Sequence changes in a nanobody against a CMP/dCMP-type deaminase domain protein

The target is a CMP/dCMP-type deaminase domain-containing protein from Eukaryota, and the binder is a nanobody. Residues are numbered sequentially along each chain as shown.

Target sequence: MADNGLDKHYMNLAIIQAHKCIPSVGAFNVGAILVSDDNTTIIHAHSRELPGNTHAEECCFLKLLANTTSDTLAAESLPSPSTTGATIYSTMEPCGERLSGKMPCADLIIKARIRRVVIGASEPPNFISQTVGEAKLKEAGIVYDVMPEFREACLAPNKHLTTQ

Starting nanobody, the first template: QVKLEESGGGLVQAGGSLRLSCAASERIFDFHSAAWFRQAPGAEREFVAVISPSDGETYYADSVKGRFTISRDNAKVTVYLQMNNLKREDTAVYFCAVRRYGSSFQSPSSYIYWGQGTQVTVSS

In silico complex, binder last:
Amino acid sequence: MADNGLDKHYMNLAIIQAHKCIPSVGAFNVGAILVSDDNTTIIHAHSRELPGNTHAEECCFLKLLANTTSDTLAAESLPSPSTTGATIYSTMEPCGERLSGKMPCADLIIKARIRRVVIGASEPPNFISQTVGEAKLKEAGIVYDVMPEFREACLAPNKHLTTQ
Amino acid sequence: QVKLEESGGGLVQAGGSLRLSCAASERIFDFHSAAWFRQAPGAEREFVAVISPSDGETYYADSVKGRFTISRDNAKVTVYLQMNNLKREDTAVYFCAVRRYGSSFQSPSSYIYWGQGTQVTVSS
């Protein structure tokens, strides 16, 4: 399978994850897949899968950390060998700020030394130059790829936000 | 390009309630934070409340916390400000705005699209 074929495969898995979300008023259903640089670690996650108003990308890291044997080393968990150089597939753009004061997903991605983020649904290009998350990731030198052919499929799990 | 239109302002007695609406011409609230600011005569624009796009998290200025509620209806492409227990000091023109990258969410300079404003007047 070519690299583009692997990207399509993982984006489809992210979409499956987004469909698993329990809908919440005013919140998007997002799915994410983390794939380690050596392809040996693959984490599937979705919005609110874990307690605490968790985002999909955040859940990828939380689940990866829960698989370690060291409960006392949370401060040393990012970056890890599994996250350094990894790719994250997400159905929606990662958040660049959190009003609660929790670390935004873009900042977690930077701290984890993720190499590449692949997005299914991004803002239309004529709205604003970029989202806060996109700007942070690009400024940090992270590859930011959009797969526009997946836009509709990535938005489909959010009917609770789009139907009248 | 993206248009924001506020409505729902008016004259209200102290202790009363109003609900402001901000309708957008495009689904911009799906991707960017939206906020309410207000400006009393002779004053600078003051941050009131903001709502985030992804998960609907909110943040409020201390002066309105517990009395005002920002909310969003993504299907109607509308952001609301429910204002309860209004006080004379809440009298101002209220503006809806959409955030751009690079500034504090409490600073007017971090917002690129603005509505025309709607007047709220609280009488004693």
């Amino acid at each position: 399978m070519a690299d583009n074929g692997l990207d399509k495969h993982y984006m489809n898995l992210a979409i499956i994850q987004a469909h698993k979300c329990i809908p919440s008023v005013g919140a998007f259903n997002v799915g994410a897949i983390l794939v380690s640089d050596d392809n040996t670690t693959i984490i599937h996650a979705h919005s609110r899968e874990l307690p605490g108003n968790t985002h999909a990308e955040e859940c990828c890291f939380l689940k990866l950390l829960a698989n370690t044997t060291s409960d006392t080393l949370a401060a040393e968990s990012l970056p890890s060998p599994s996250t350094t150089g990894a790719t994250i597939y997400s159905t929606m753009e990662p958040c660049g700020e959190r009003l609660s004061g929790k670390m935004p997903c873009a900042d977690l991605i930077i701290k984890a030394r993720i190499r590449r983020v692949v997005i299914g649904a991004s803002e239309p290009p004529n709205f604003i130059s970029q989202t806060v998350g996109e700007a942070k990731l690009k400024e940090a030198g992270i590859v930011y790829d959009v797969m526009p052919e997946f836009r509709e499929a990535c938005l489909a799990p959010n009917k609770h936000l789009t139907t009248q | 390009q993206v248009k924001l239109e506020e409505s729902g302002g008016g004259l209200v007695q102290a202790g009363g309630s109003l609900r402001l609406s901000c309708a957008a011409s495009e689904r911009i609230f799906d991707f960017h934070s939206a906020a309410w600011f207000r400006q009393a005569p002779g004053a600078e624009r003051e941050f009131v409340a903001v709502i985030s796009p992804s998960d609907g998290e909110t943040y409020y200025a201390d002066s309105v916390k517990g009395r005002f509620t920002i909310s969003r209806d993504n299907a109607k492409v509308t952001v609301y400000l429910q204002m309860n227990n209004l006080k004379r000091e809440d009298t101002a023109v209220y503006f809806c705005a959409v955030r751009r990258y690079g500034s504090s969410f409490q600073s007017p300079s971090s917002y690129i699209y603005w509505g025309q404003g709607t007047q709220v007047t609280v009488s004693s």

Everything below, structures and effects on binding alike, was computed by modelling the complex and judging its interface; none of it was measured.

1. When P53→G, E57→D and Y101→S were introduced together into the starting nanobody, predicted binding to the target declined sharply. P53 and E57 sit in CDR2, Y101 in CDR3. In the template, P53 made only slight contact with target G26 and F28, while the E57 side chain hydrogen-bonded to target N53, S100 and the backbone of L99. Y101 lay against V132, A135 and K136. The model could not place the variant reliably, so its new contacts cannot be read. Aspartate keeps the charge of E57 but is shorter, which may have cost some of that bonding; the three changes cannot be separated. The template stayed as it was.

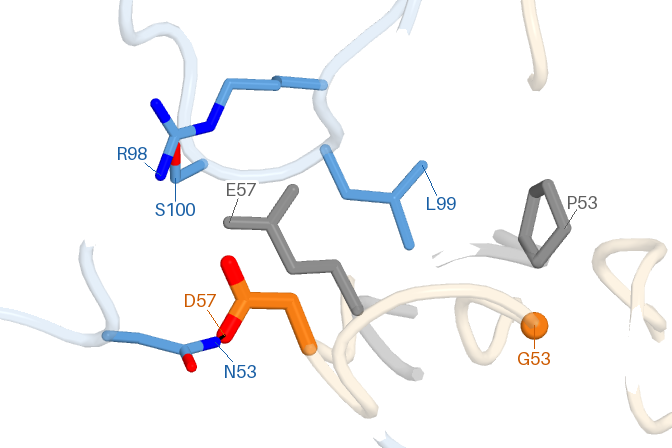
Close-up of the binder mutations E57→D and P53→G, with old side chains gray, new ones orange, and target residues N53, R98, L99 and S100 blue. Only one of the repeated predictions is pictured each time, with dashes for its possible hydrogen bonds; some don't hold up in repeat predictions, and the text doesn't count them.

2. The I28→V and S52→N substitutions, in CDR1 and CDR2, were predicted to enhance affinity for the target, by a clear margin. I28 had rested on target F127 and I128; the smaller valine kept F127 but lost I128. S52 had touched only L99. N52 kept that contact, and its side chain added a hydrogen bond to the backbone of target E97. Nearby, binder R99 now also met V132, and Y101 reached E139. The longer, polar asparagine plausibly helped through its new bond, though the pair was never split. Both mutations were carried into the template.

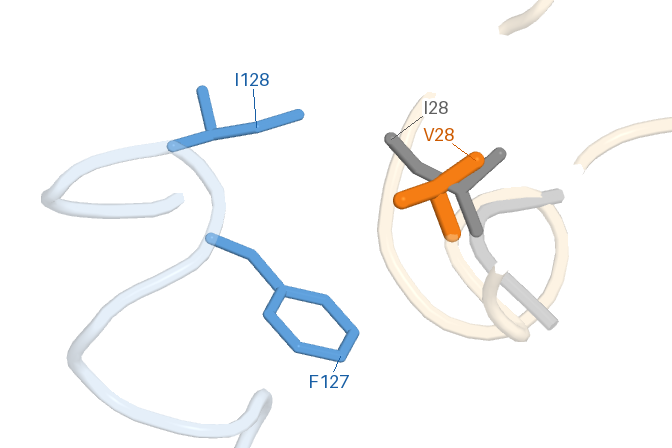
Close-up of the binder mutation I28→V, with target residues F127 and I128.

3. Now, when it came to D55→L, R99→N and Y101→F, binding to the target was predicted to get much worse. In the template, D55 in CDR2 hydrogen-bonded to target N53 and H55 and formed a salt bridge with R98. In CDR3, R99 paired with target E97 and touched V132, while Y101 hydrogen-bonded to E139 and lay against V132, A135 and K136. No dependable placement emerged for the variant. Leucine and asparagine are both uncharged, so neither could restore the salt bridge it replaced, a likely contributor to the loss. The template was unchanged.

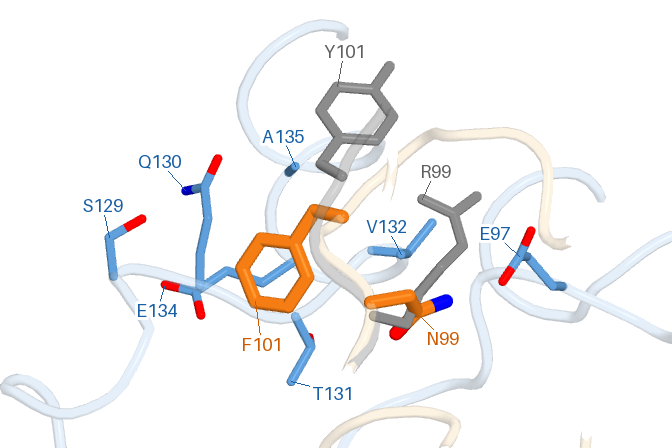
Close-up of the binder mutations Y101→F and R99→N, laid onto the earlier design's pose, with target residues E97, S129, Q130, T131, V132, E134 and A135.

4. Benchmarked against the template, the variant with N52→S, P53→G and Y101→S was predicted to rank far lower for binding. The first mutation returned position 52 to its original serine, removing the side chain that bonded to the backbone of target E97. P53 again had little target contact to lose, only a light touch on G26 and F28, whereas Y101 had its hydrogen bond to E139 and its contacts with V132, A135 and K136. The predicted complex was too uncertain to show what replaced them. Glycine is more flexible than proline, so a looser CDR2 loop may have contributed. None of the three was kept.

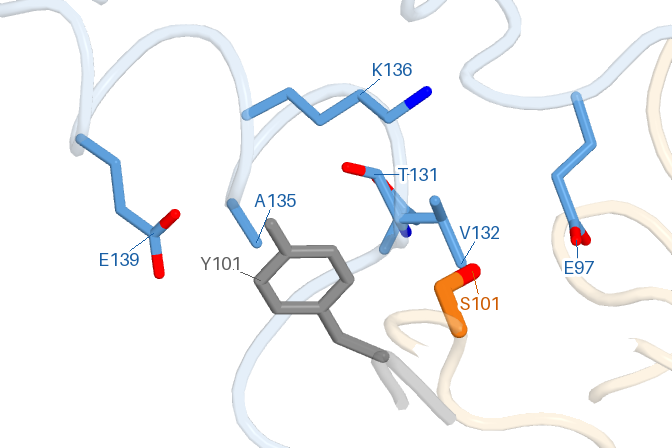
Close-up of the binder mutation Y101→S, laid onto the earlier design's pose, with target residues E97, T131, V132, A135, K136 and E139.

5. Engagement of the target by the G56→P, Y101→F variant was predicted to wane severely. G56, in CDR2, had joined target G26 through a hydrogen bond between the two backbones. Y101, in CDR3, had lain against V132, A135 and K136 and hydrogen-bonded to E139. Phenylalanine keeps the aromatic ring but has no hydroxyl with which to make that bond. Proline lacks the backbone NH and restricts the chain, so it may have disturbed the contact at G26. With no trustworthy pose for the variant, that remains an inference, and the template stood.

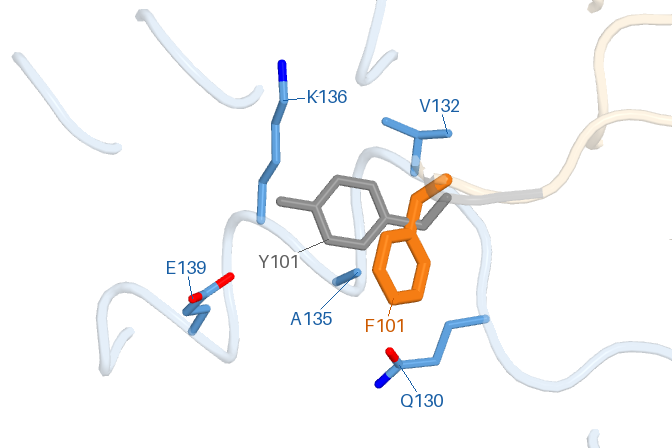
Close-up of the binder mutation Y101→F, with target residues Q130, V132, A135, K136 and E139.

6. Following F31→Y, D55→N and Y59→H, the complex with the target was predicted to be much less stable. F31, in CDR1, had lain against target M92, S122 and E123. D55 had bonded to N53 and H55 and paired with R98, and Y59, also in CDR2, had rested on L99. The model gave no firm arrangement after the changes. Asparagine is close to aspartate in size but carries no charge, so losing the attraction to R98 is a reasonable partial explanation. The shares of F31→Y and Y59→H are unknown, and all three were dropped.

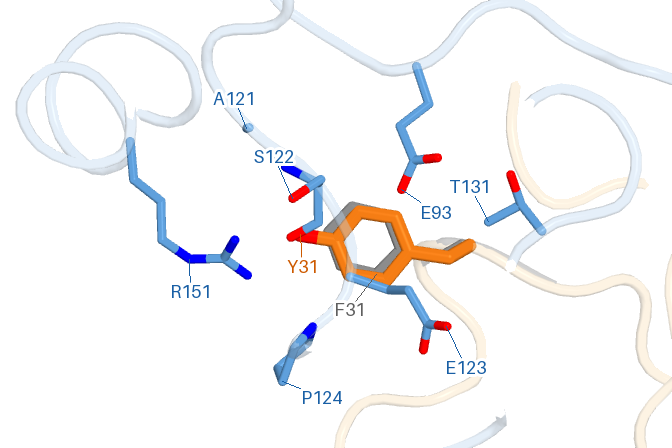
Close-up of the binder mutation F31→Y, laid onto the earlier design's pose, with target residues E93, A121, S122, E123, P124, T131 and R151.

7. When E26→D, Y101→K and F105→I were introduced into the template, predicted binding to the target declined heavily, although this time the contacts could be followed. D26 in CDR1 still met target F127, and I105 in CDR3 still met L99. K101 kept only a faint touch on V132, A135 and E139, without the tyrosine's hydrogen bond to E139. Binder R99 also lost V132, while E57 gained a bond to the backbone of S100. Isoleucine has no aromatic ring, which may make it a poorer partner for L99, but the contacts do not settle which mutation did the harm. The template remained in place.

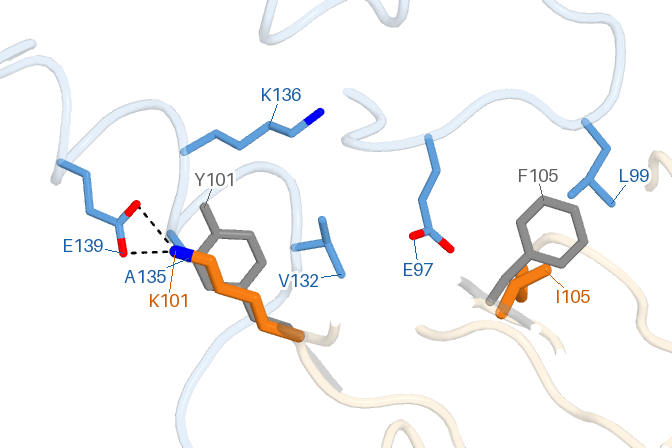
Close-up of the binder mutations Y101→K and F105→I, with target residues E97, L99, V132, A135, K136 and E139.

8. The Y101→T, I112→V and Y113→N substitutions, all in CDR3, were predicted to enhance affinity for the target clearly. T101 gave up nearly everything Y101 had held, keeping a slight touch on V132. V112 still covered I128. N113 lost the hydrogen bond that Y113 had made to the backbone of F127 and only grazed I128. Elsewhere, binder S33 gained a hydrogen bond to E97, and V98 came to rest on I128. These gains may have helped, but the direct contacts at the mutated positions do not explain the improvement. All three mutations joined I28→V and S52→N in the template.

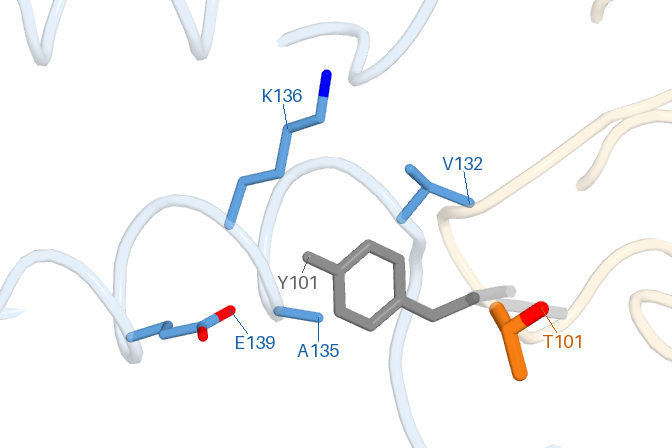
Close-up of the binder mutation Y101→T, with target residues V132, A135, K136 and E139.

9. Now, when it came to G56→A, R100→L and F105→L, binding to the target was predicted to get far worse. A56 still touched target G26 but lost the backbone-to-backbone hydrogen bond. L100, in CDR3, made light contact with I128, S129, Q130 and V132, slightly more than R100 had. L105 stayed on L99. Farther off, S33 lost its bond to E97 and D55 its bond to N53, while E57 exchanged one bond to S100 for another to its backbone. Even alanine's small methyl group may be unwelcome where glycine sits so close to the target. The template did not change.

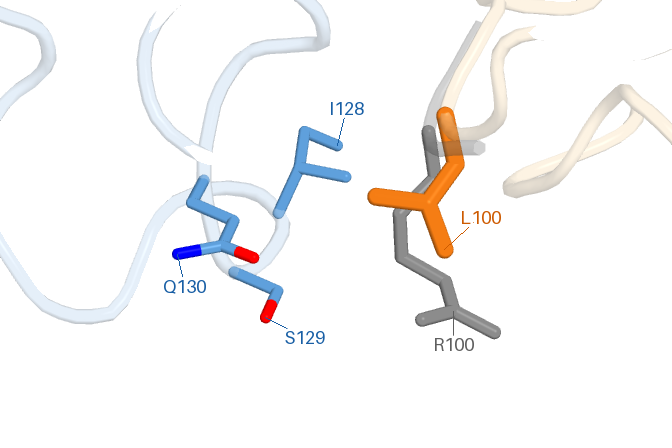
Close-up of the binder mutation R100→L, with target residues I128, S129 and Q130.

10. Benchmarked against the template, the G56→D, E57→R variant was predicted to rank far lower for binding. Both positions are in CDR2. G56 had its backbone hydrogen bond with target G26; E57 bonded to N53, S100 and the backbone of L99, and by now also formed a salt bridge with R98. The variant's pose was unresolved. Arginine at 57 would set positive charge near the positive R98, so repulsion in place of attraction is a plausible cause, with G56→D possibly adding to it. Neither mutation was retained.

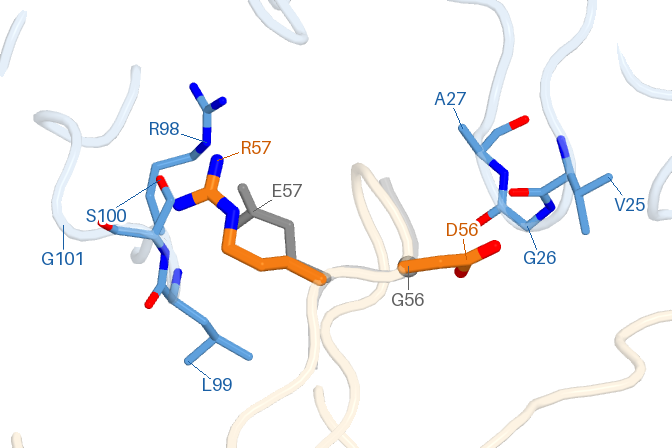
Close-up of the binder mutations E57→R and G56→D, laid onto the earlier design's pose, with target residues V25, G26, A27, R98, L99, S100 and G101.

11. Engagement of the target by the D30→E, D55→W, R100→G variant was predicted to wane drastically. D30, in CDR1, had lain against target F28, and R100 had only brushed I128 and V132. D55 had much more at stake: hydrogen bonds to N53 and H55 and the salt bridge with R98. Tryptophan is large and uncharged, so it could not supply that pairing, which may account for part of the decline. The model did not converge on a usable interface, and the template was kept.

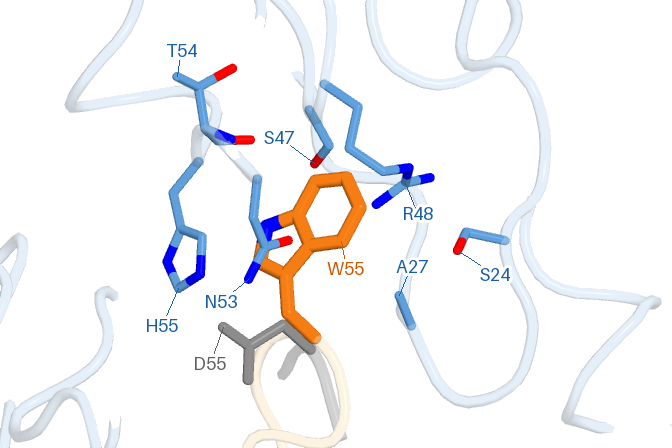
Close-up of the binder mutation D55→W, laid onto the earlier design's pose, with target residues S24, A27, S47, R48, N53, T54 and H55.

12. Following N52→S, P53→G and T101→S, the complex with the target was predicted to be far less stable. N52 had bonded through its side chain to the backbone of target E97 and rested on L99. P53 had lightly touched G26 and F28, and T101 had only a slight contact with V132. No clear replacement interface was predicted. Serine is shorter than asparagine and may not have reached E97 as well, but P53→G was present too, so the blame cannot be assigned. The template carried on unaltered.

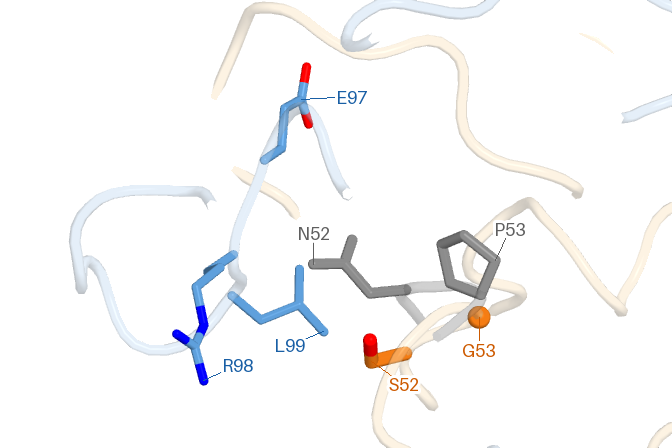
Close-up of the binder mutations N52→S and P53→G, with target residues E97, R98 and L99.

13. When D30→K and D55→T were introduced into the template, predicted binding to the target declined greatly. D30 had touched target F28, and D55 had held N53, H55 and R98. Threonine is polar but uncharged, so the salt bridge with R98 could not survive; that probably mattered, although the charge reversal at D30 may have contributed. The variant's contacts could not be established, and both aspartates stayed.

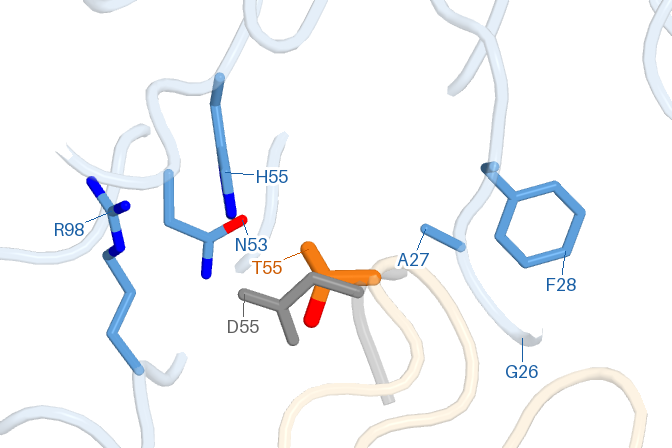
Close-up of the binder mutation D55→T, with target residues G26, A27, F28, N53, H55 and R98.

14. The R27→G and F31→V substitutions, both in CDR1, were predicted to reduce affinity for the target severely. R27 had made only light contact with target F127, L161 and T162, while F31 had covered S122 and E123. Valine is smaller than phenylalanine and has no ring, so it may have covered that patch less well. The pose was again too uncertain to test this, or to separate it from the loss of R27. The template was left alone.

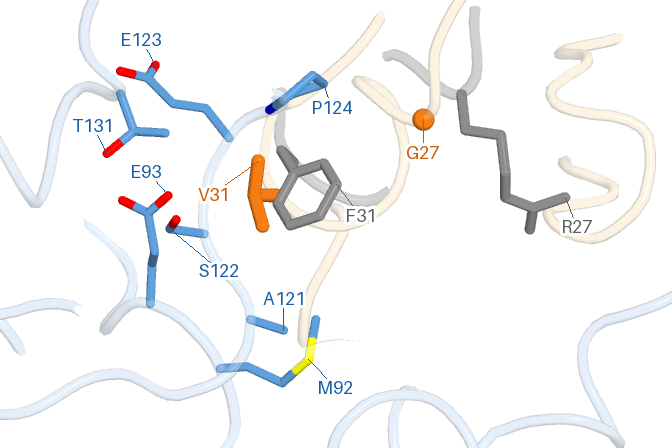
Close-up of the binder mutations F31→V and R27→G, with target residues M92, E93, A121, S122, E123, P124 and T131.

15. Now, when it came to S33→N, P53→G and T101→L, binding to the target was predicted to get much worse. N33, in CDR1, kept the hydrogen bond to target E97. G53 retained a slight touch on F28 but not G26, and L101 had no lasting contact. Other losses were E26 from F127, V28 from I128, and the N52 bond to the backbone of E97. F31 gained M92 and E57 a bond to the backbone of S100, but R27 came near the like-charged R151. A more flexible glycine at 53 could have helped shift these neighbours, though this remains uncertain. The template was not replaced.

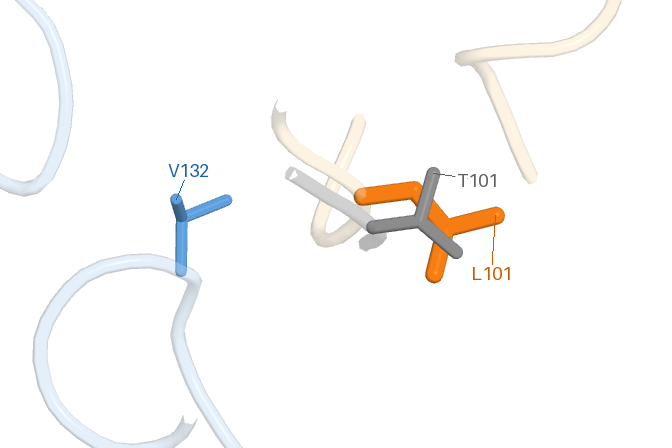
Close-up of the binder mutation T101→L, with target residue V132.

The best design overall was therefore the template set in trial 8, carrying I28→V, S52→N, Y101→T, I112→V and Y113→N. It was predicted to bind far better than the starting nanobody, with a confidently modelled interface.

Final nanobody: QVKLEESGGGLVQAGGSLRLSCAASERVFDFHSAAWFRQAPGAEREFVAVINPSDGETYYADSVKGRFTISRDNAKVTVYLQMNNLKREDTAVYFCAVRRTGSSFQSPSSYVNWGQGTQVTVSS

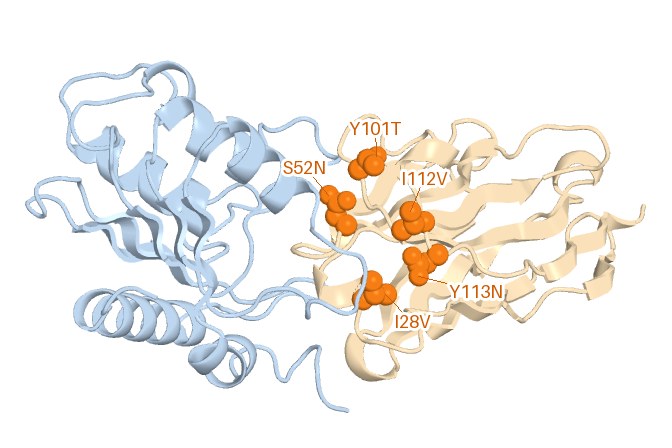
The whole final complex, with the target pale blue, the binder pale orange, and the side chains that differ from the start shown as orange spheres.

What the predictions favor for this target is a CDR2 that meets the stretch from R98 to S100 with charge and hydrogen bonds. Keep acids at D55 and E57: both pair with target R98, and every replacement tried there accompanied a large predicted loss. Keep G56 small, since proline, alanine and aspartate all fared badly, and keep P53, whose change to glycine never appeared in a better design. Asparagine at 52 suits the backbone of E97. Around this core, R99 offers a positive charge to E97, while F31 and F105 supply aromatic surface for S122 and E123 and for L99. Small aliphatic side chains at 28 and 112 were compatible with F127 and I128. Position 101 is less clear: threonine belonged to a successful set, but serine, phenylalanine, lysine and leucine appeared only in failed ones. Avoid removing the charges that face R98 and E97, adding bulk at G56, or loosening position 53. Most mutations were tried in company, so these are preferences to test singly, not settled rules.